Swaps in a nanobody against a phage tail assembly protein

The target is a phage tail assembly protein from Neisseriaceae.

Target sequence: MAKLKFQPNPTFKLLVSVPIAGQLEDEEVTFTVKYLTRKQLGEMVEKADESLYDYLCRSLKYLVVGWDLDVEFNEQNLDILLDNYPQIPERFKDKYLKEYLGNAEKN

Starting nanobody, numbered sequentially along the chain: QVQLQESGGGLVQPGGSLRLSCSASGSSLSDYDTGWYRQALGKQRELVANISTSGKTNYIDSVKGRFTISRDNAKNMVYLQMNSLKPEDTAVYFCNADDPKSSGSSNGDQYWGQGTQVTVSS

The predicted pose of the binder on its target:
Amino acid sequence: MAKLKFQPNPTFKLLVSVPIAGQLEDEEVTFTVKYLTRKQLGEMVEKADESLYDYLCRSLKYLVVGWDLDVEFNEQNLDILLDNYPQIPERFKDKYLKEYLGNAEKN
Amino acid sequence: QVQLQESGGGLVQPGGSLRLSCSASGSSLSDYDTGWYRQALGKQRELVANISTSGKTNYIDSVKGRFTISRDNAKNMVYLQMNSLKPEDTAVYFCNADDPKSSGSSNGDQYWGQGTQVTVSS
């Protein structure tokens, strides 16, 4: 019988797959992300006149507290990553919600 | 299976420094991702800094340039050097060891100390 932790860990790892131009295989980035409560997730809303892309980037920057890349994790390098791989914000949000909602897609 | 005990907390003035220590027993810390989390009154526990099994360090933005995590595998210790302390750094600081066999899960096996209070007030 599986036993649920009453309080989840404050962070968890999130694998995000990224399509690479000229390559069949996706590459992966592992982020360390905050575990938000349902109330905290409900507080994350789009601002007036904010594009979906800008919202997804802002949401990602709020949630991410680390990564497995070989460069230092900081805001400048995160901005560079998101500019180089604009597919990441949507894939990140989709993956976060799937993991958070208790999905069984851990392949 | 690893037991953790923090020490080094205390009361300090803004701009001051403290060094937190975490002693481990039962298992070698070199086998775990280890780190420091903090919990301010009425808030959730948040990551501050961590150091991977390979020695790669990571810090949240609010502490970069002020805090340094280090590990001494021979002494089975992990440390957090905290410089230029601010009132917003006030919290209970917890040492953490993340089990590599279940690492990355929100329900994975993690080991925690009891915490050491850091208070920064003028």

Every structure and binding outcome here is a computed prediction, not a laboratory measurement.

Q: What does p.Tyr59Phe + p.Asn107Thr do?

A: Predicted affinity falls. In the starting nanobody, Tyr59 in CDR2 grazes target Val65 and Phe73, while Asn107 in CDR3 rests against target Lys5 and hydrogen bonds to its backbone. The variant cannot be placed reliably, and this design alone cannot separate the swaps.

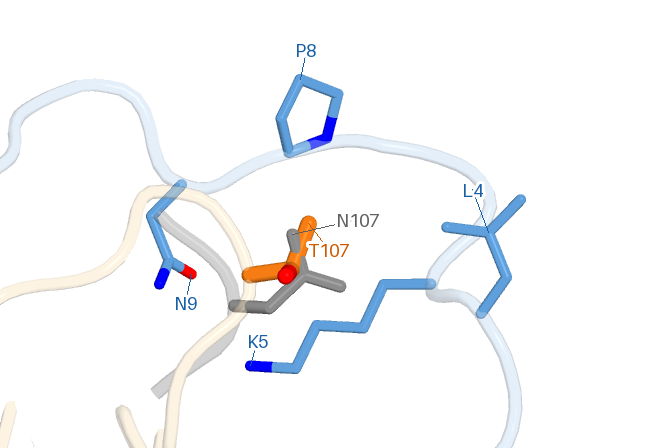
The p.Asn107Thr swap, with the old side chain gray, the new one orange, and target residues including Lys5 and Asn9 blue. Only one of the repeated predictions is pictured each time, with dashes for its possible hydrogen bonds; the text counts only contacts that most of the models share.

Q: How does p.Ser106Arg in CDR3 fare?

A: It lowers predicted affinity. Binder Ser106 lies against target Phe12 and Tyr35, its backbone hydrogen bonding to target Asn9. A long, charged arginine may fit poorly there, though its pose is uncertain.

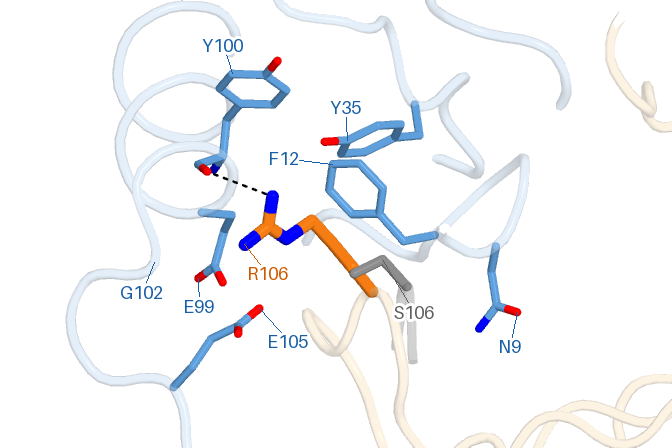
The p.Ser106Arg swap beside target Asn9, Phe12, Tyr35 and Glu99.

Q: What about p.Asn58Thr in CDR2?

A: Predicted affinity drops. Binder Asn58 hydrogen bonds to the backbone of target Val65. The shorter threonine may reach that strand less well, but there is no dependable structure to check.

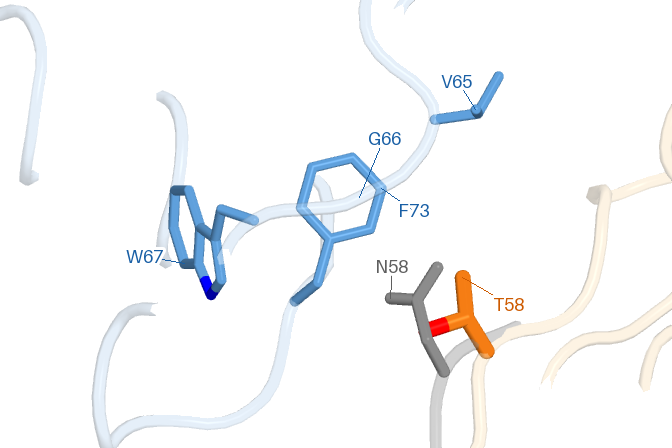
The p.Asn58Thr swap near target Val65, Gly66 and Trp67.

Q: What follows from p.Ser106Leu?

A: A fall in predicted affinity. Leucine could in principle suit the aromatic target Phe12 and Tyr35, yet no clear pose emerges. Its bulk may disturb the loop's backbone bonds to target Asn9.

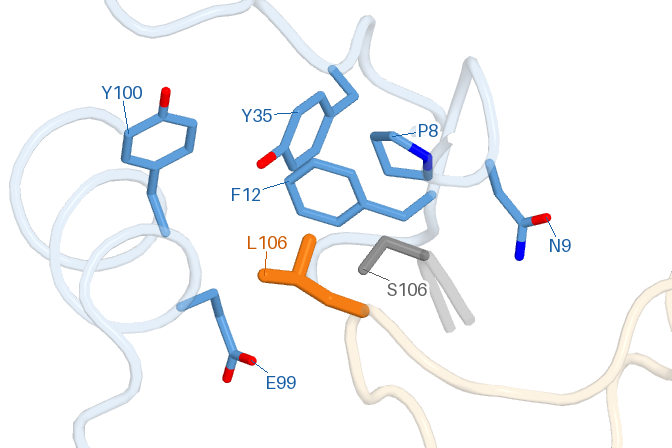
The p.Ser106Leu swap with target Asn9, Phe12 and Tyr35.

Q: How does p.Asn107Ser compare?

A: Predicted affinity is about level, and the swap is not kept. The pose is unresolved, but the outcome suggests that asparagine's particular contacts with target Lys5 are dispensable.

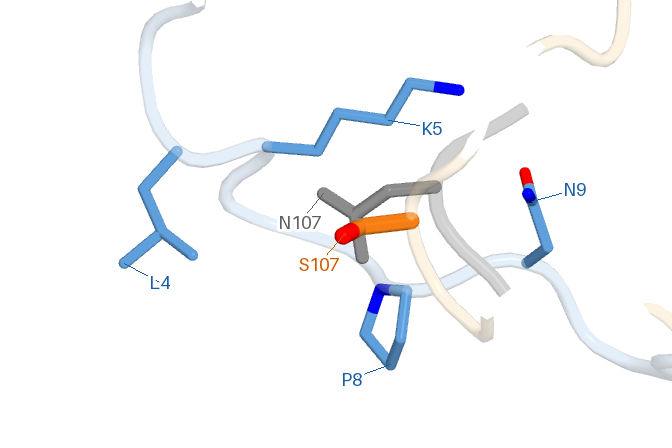
The p.Asn107Ser swap near target Lys5 and Asn9.

Q: What happens with p.Gly104Asp in CDR3?

A: Predicted affinity declines. Binder Gly104 shares a backbone hydrogen bond with target Lys13. Aspartate might be expected to attract that lysine, but the variant has no reliable pose, leaving the cause of the decline open.

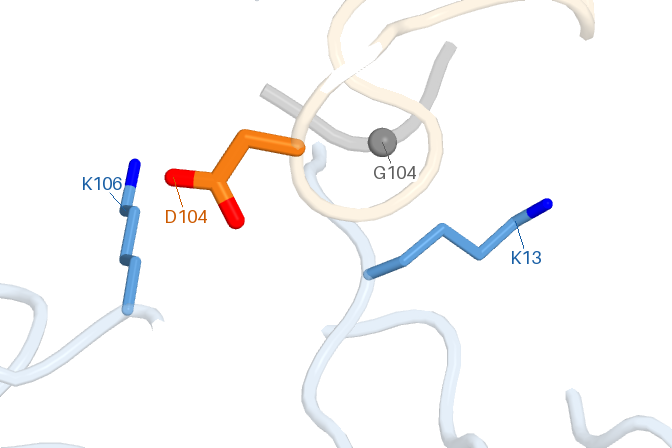
The p.Gly104Asp variant laid onto the earlier pose, with target Lys13 and Lys106.

Q: And p.Gln110Tyr, further along CDR3?

A: This lowers predicted affinity. Binder Gln110 sits against target Asn9, where a flexible amide plausibly fits better than a rigid ring. The tyrosine's own contacts cannot be assigned.

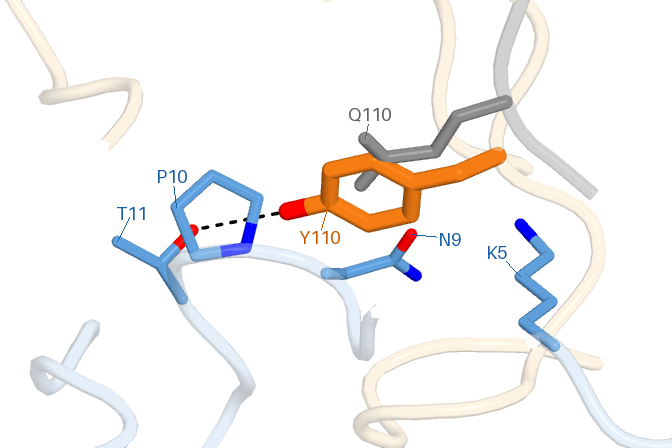
The p.Gln110Tyr swap beside target Asn9, Pro10 and Thr11.

Q: What does p.Tyr59Phe do alone?

A: Predicted affinity hardly moves, so tyrosine stays. Without the hydroxyl, the faint contact with target Val65 and Phe73 fades, while binder Lys56 gains a salt bridge to target Asp70. The earlier paired loss therefore probably comes from binder Thr107 or from the combination.

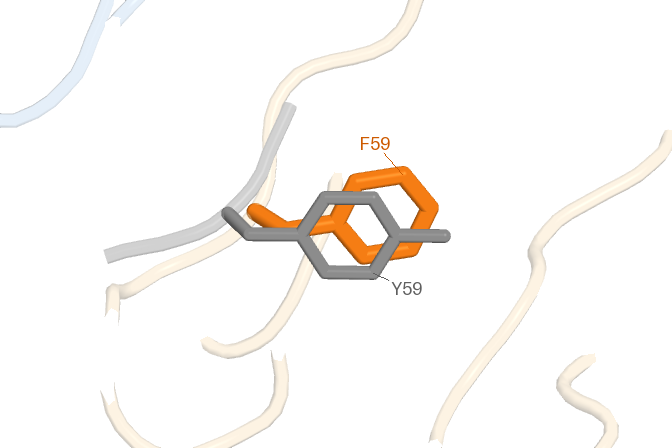
The p.Tyr59Phe swap, with no target residue close enough to draw.

Q: What is the effect of p.Asn58Ile?

A: Predicted affinity holds roughly steady, and the swap is set aside. The pose is uncertain, but isoleucine's side chain cannot hydrogen bond to target Val65, so that bond appears replaceable, perhaps by nonpolar contact.

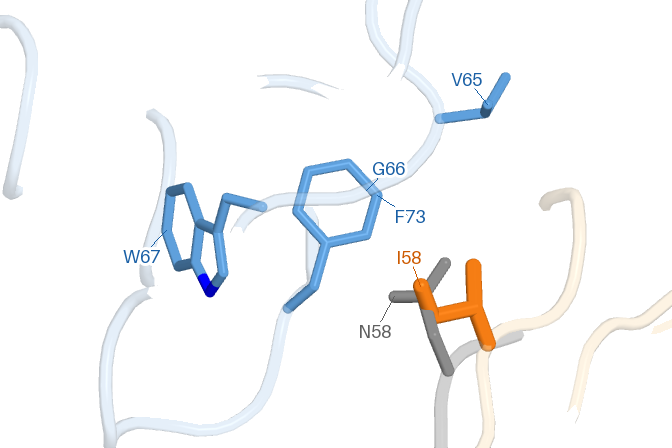
The p.Asn58Ile swap near target Val65, Trp67 and Phe73.

Q: How about p.Asn58Gly?

A: Predicted affinity falls. Glycine leaves no side chain to meet target Val65, and the complex is poorly defined. Taken with threonine and isoleucine, this suggests that the position needs enough bulk more than a specific hydrogen bond.

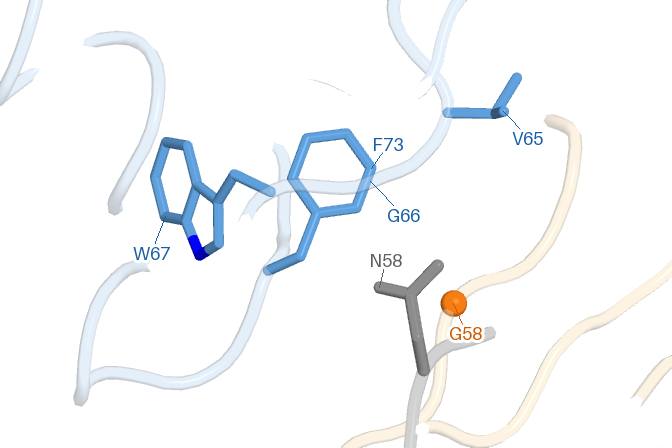
The p.Asn58Gly swap beside target Val65, Gly66 and Trp67.

Q: Where does p.Ser106Phe lead?

A: To lower predicted affinity. No trustworthy pose shows the new ring stacking with target Phe12 or Tyr35. Arginine, leucine and phenylalanine all trail serine, which points to size as the problem. The starting nanobody remains the best design so far.

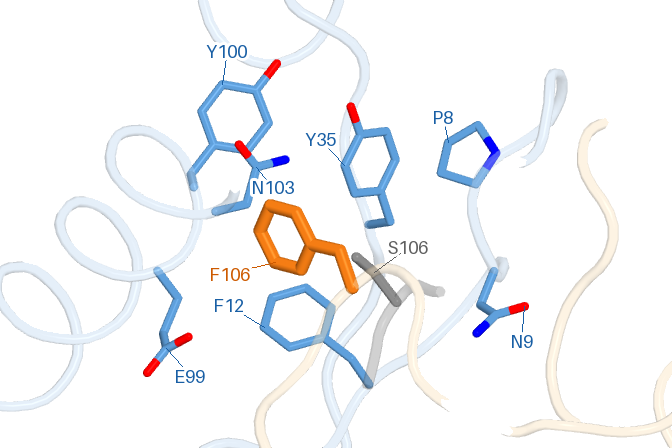
The p.Ser106Phe swap with target Asn9, Phe12 and Tyr35.

Q: What comes of p.Pro100Tyr in CDR3?

A: Predicted affinity rises sharply, making this the best design so far. Binder Pro100 has no lasting target contact, whereas tyrosine lies against target Lys13 and Thr30. Its ring can cover the nonpolar parts of these strand residues, and removing proline may also free the loop's backbone.

The pose shifts too. Binder Tyr37 now presses on target Thr11, binder Gln110 hydrogen bonds to that threonine's backbone, and binder Trp112 hydrogen bonds to target Asn9. Meanwhile binder Gly104 loses its backbone bond to target Lys13, and binder Ser105 and Ser106 give up backbone bonds to target Asn9. The gain may reflect this whole rearrangement.

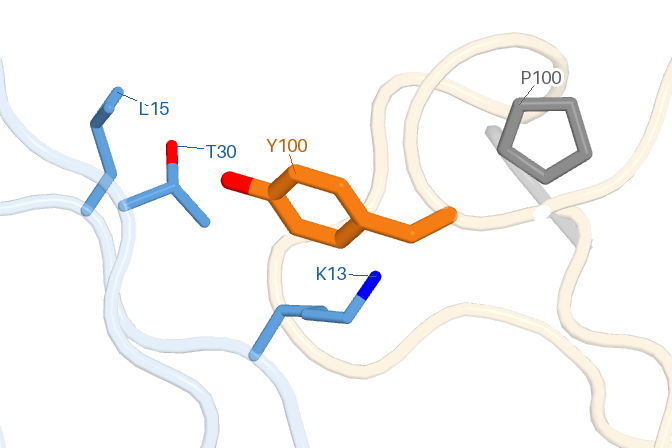
The p.Pro100Tyr swap with target Lys13, Leu15 and Thr30, the old binder laid onto the new pose.

Q: How does p.Lys56Thr + p.Ser105Pro, spanning CDR2 and CDR3, perform?

A: Predicted affinity falls below the best design so far. Binder Lys56 forms a salt bridge with target Asp70 and bonds to the backbone of target Asp68; threonine instead bonds to the backbone of target Leu69. Binder Pro105 meets target Phe12, Tyr35 and Glu99, where serine has no stable contact.

Among other adjustments, binder Asn58 trades its bond to target Val65 for contact with target Gly66. Losing a positive charge beside an acidic loop could matter, but neither swap is isolated.

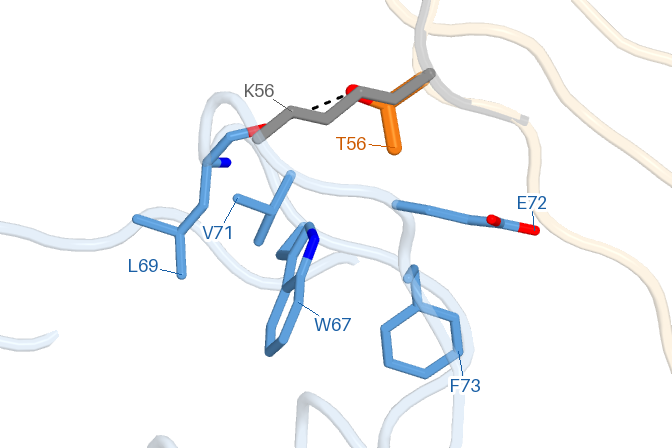
The p.Lys56Thr swap near target Trp67, Leu69 and Val71, the old binder laid onto the new pose.

Q: What does p.Gly104Ile change?

A: Predicted affinity goes down. Neither glycine nor isoleucine consistently touches the target in this pose, so the contacts do not explain the loss.

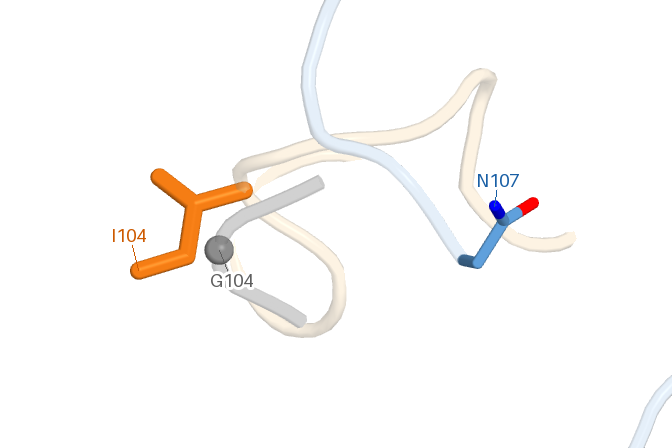
The p.Gly104Ile swap near target Asn107.

Q: What results from p.Gln110Leu?

A: A steep fall in predicted affinity. Binder Gln110 rests on target Asn9 and hydrogen bonds to the backbone of target Thr11. Leucine is similar in size but lacks the amide, and gives no convincing pose. Together with the tyrosine result, this suggests that the polar strand edge favors glutamine's shape and hydrogen bonding.

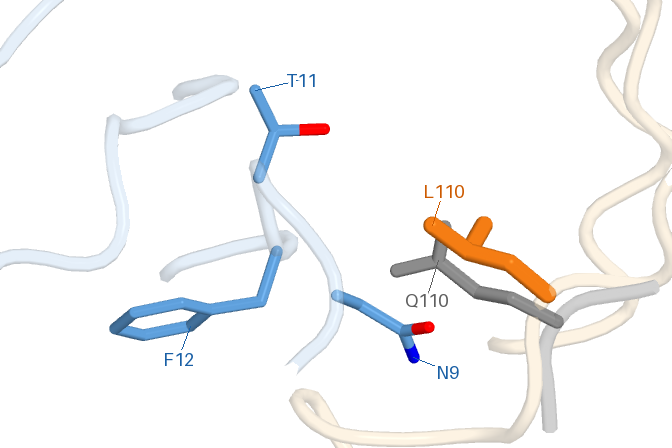
The p.Gln110Leu swap beside target Asn9, Thr11 and Phe12.

Q: What about p.Ser52Leu + p.Ser105Pro?

A: Predicted affinity rises greatly, and both swaps join binder Tyr100 in the best design so far. Neither serine holds a target contact. Now binder Leu52 in CDR2 leans on target Asp68, and binder Pro105 nestles against target Phe12, Tyr35, Glu99 and Asn103.

As the pose shifts, binder Asn50 gains a hydrogen bond to target Thr32. Binder Asn58 meets target Gly66 and moves its hydrogen bond from the backbone of target Val65 to that of Trp67. Leucine may add buried surface while proline stiffens CDR3. Proline also appears in a losing pair, however, and neither swap can be credited alone.

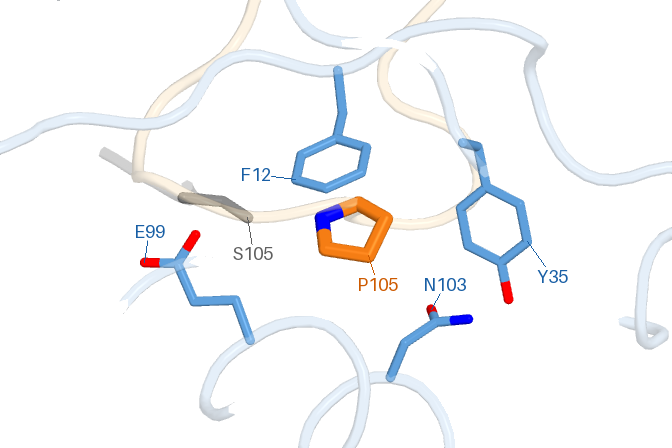
The p.Ser105Pro swap with target Phe12, Tyr35, Glu99 and Asn103, the old binder laid onto the new pose.

Q: How does p.Asn50Thr + p.Lys56Arg in CDR2 turn out?

A: Predicted affinity drops, and neither swap is kept. Binder Thr50 loses asparagine's hydrogen bond to target Thr32. Where lysine now only brushes the target, binder Arg56 lies against target Asp70 and Val71 and bonds to the Asp70 backbone. A salt bridge between binder Asp98 and target Lys13 also disappears. The lost polar contacts may outweigh the new ones, though each swap's share is unknown.

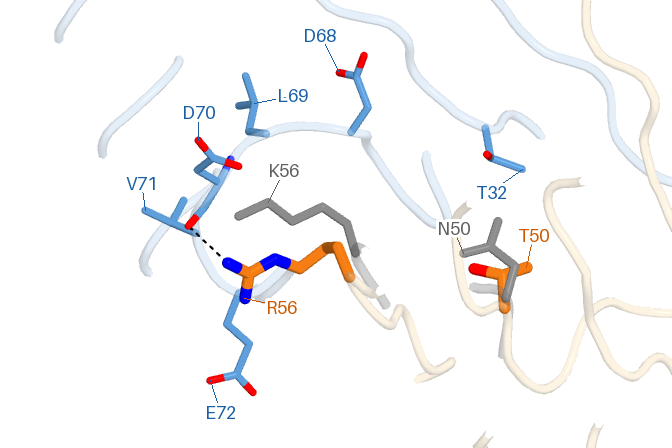
The p.Asn50Thr + p.Lys56Arg swaps near target Thr32, Asp70 and Val71.

Q: What happens with p.Gly104Glu?

A: Predicted affinity rises, and the swap is kept. In the preceding best design, the backbone of binder Gly104 bonds to target Lys13 and Glu99; glutamate makes no persistent target contact. Binder Asn107 gains a bond to the backbone of target Lys13, while binder Pro105 leaves target Phe12 and Tyr35. An indirect effect on loop shape is possible, but the contacts do not settle it. Aspartate and isoleucine fall short in different designs, so they are not direct comparisons.

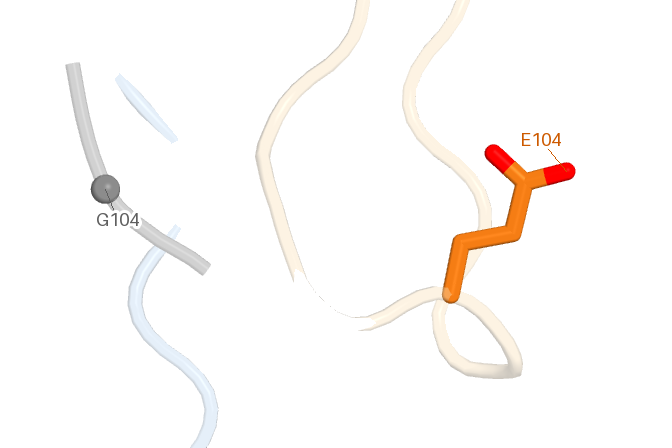
The p.Gly104Glu swap, the old binder laid onto the new pose, with no target residue close enough to draw.

The best design overall carries p.Ser52Leu + p.Pro100Tyr + p.Gly104Glu + p.Ser105Pro. Its predicted affinity is far above the starting nanobody's, and its interface is modelled with confidence.

Final sequence: QVQLQESGGGLVQPGGSLRLSCSASGSSLSDYDTGWYRQALGKQRELVANILTSGKTNYIDSVKGRFTISRDNAKNMVYLQMNSLKPEDTAVYFCNADDYKSSEPSNGDQYWGQGTQVTVSS

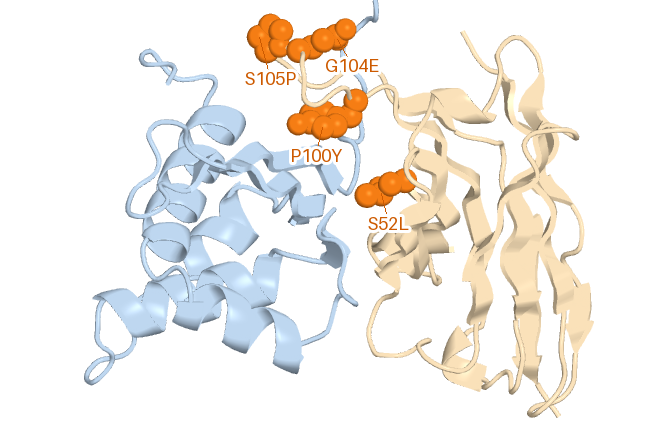
The whole final complex, with the target pale blue, the binder pale orange, and side chains that differ from the start as orange spheres.

Q: What does this target want from a binder?

A: The predictions favor close coverage of the target stretch from Asn9 to Lys13. The clearest preferences are tyrosine at binder position 100, against target Lys13 and Thr30, and glutamine at binder position 110, reaching the backbone of target Thr11. Acidic binder Asp33 and Asp98 pair with target Lys13. Framework Tyr37, Arg45 and Trp112 of the binder surround target Pro10, though these framework and acidic positions are untested.

Nearby, the favored binder places Asn50 at target Thr32, Leu47 on target Val65, and Asn58, Leu52 and Lys56 along target Gly66 to Leu69. Binder Leu52 and Pro105 are supported only as a pair, and Glu104 only in their company.

The predictions argue against leucine or tyrosine at binder position 110 and, in the starting design, against bulky side chains at 106 or glycine and threonine at 58. Both pairs that replace binder Lys56 also lower predicted affinity despite making new contacts, so each swap is best judged by its effect on the whole interface.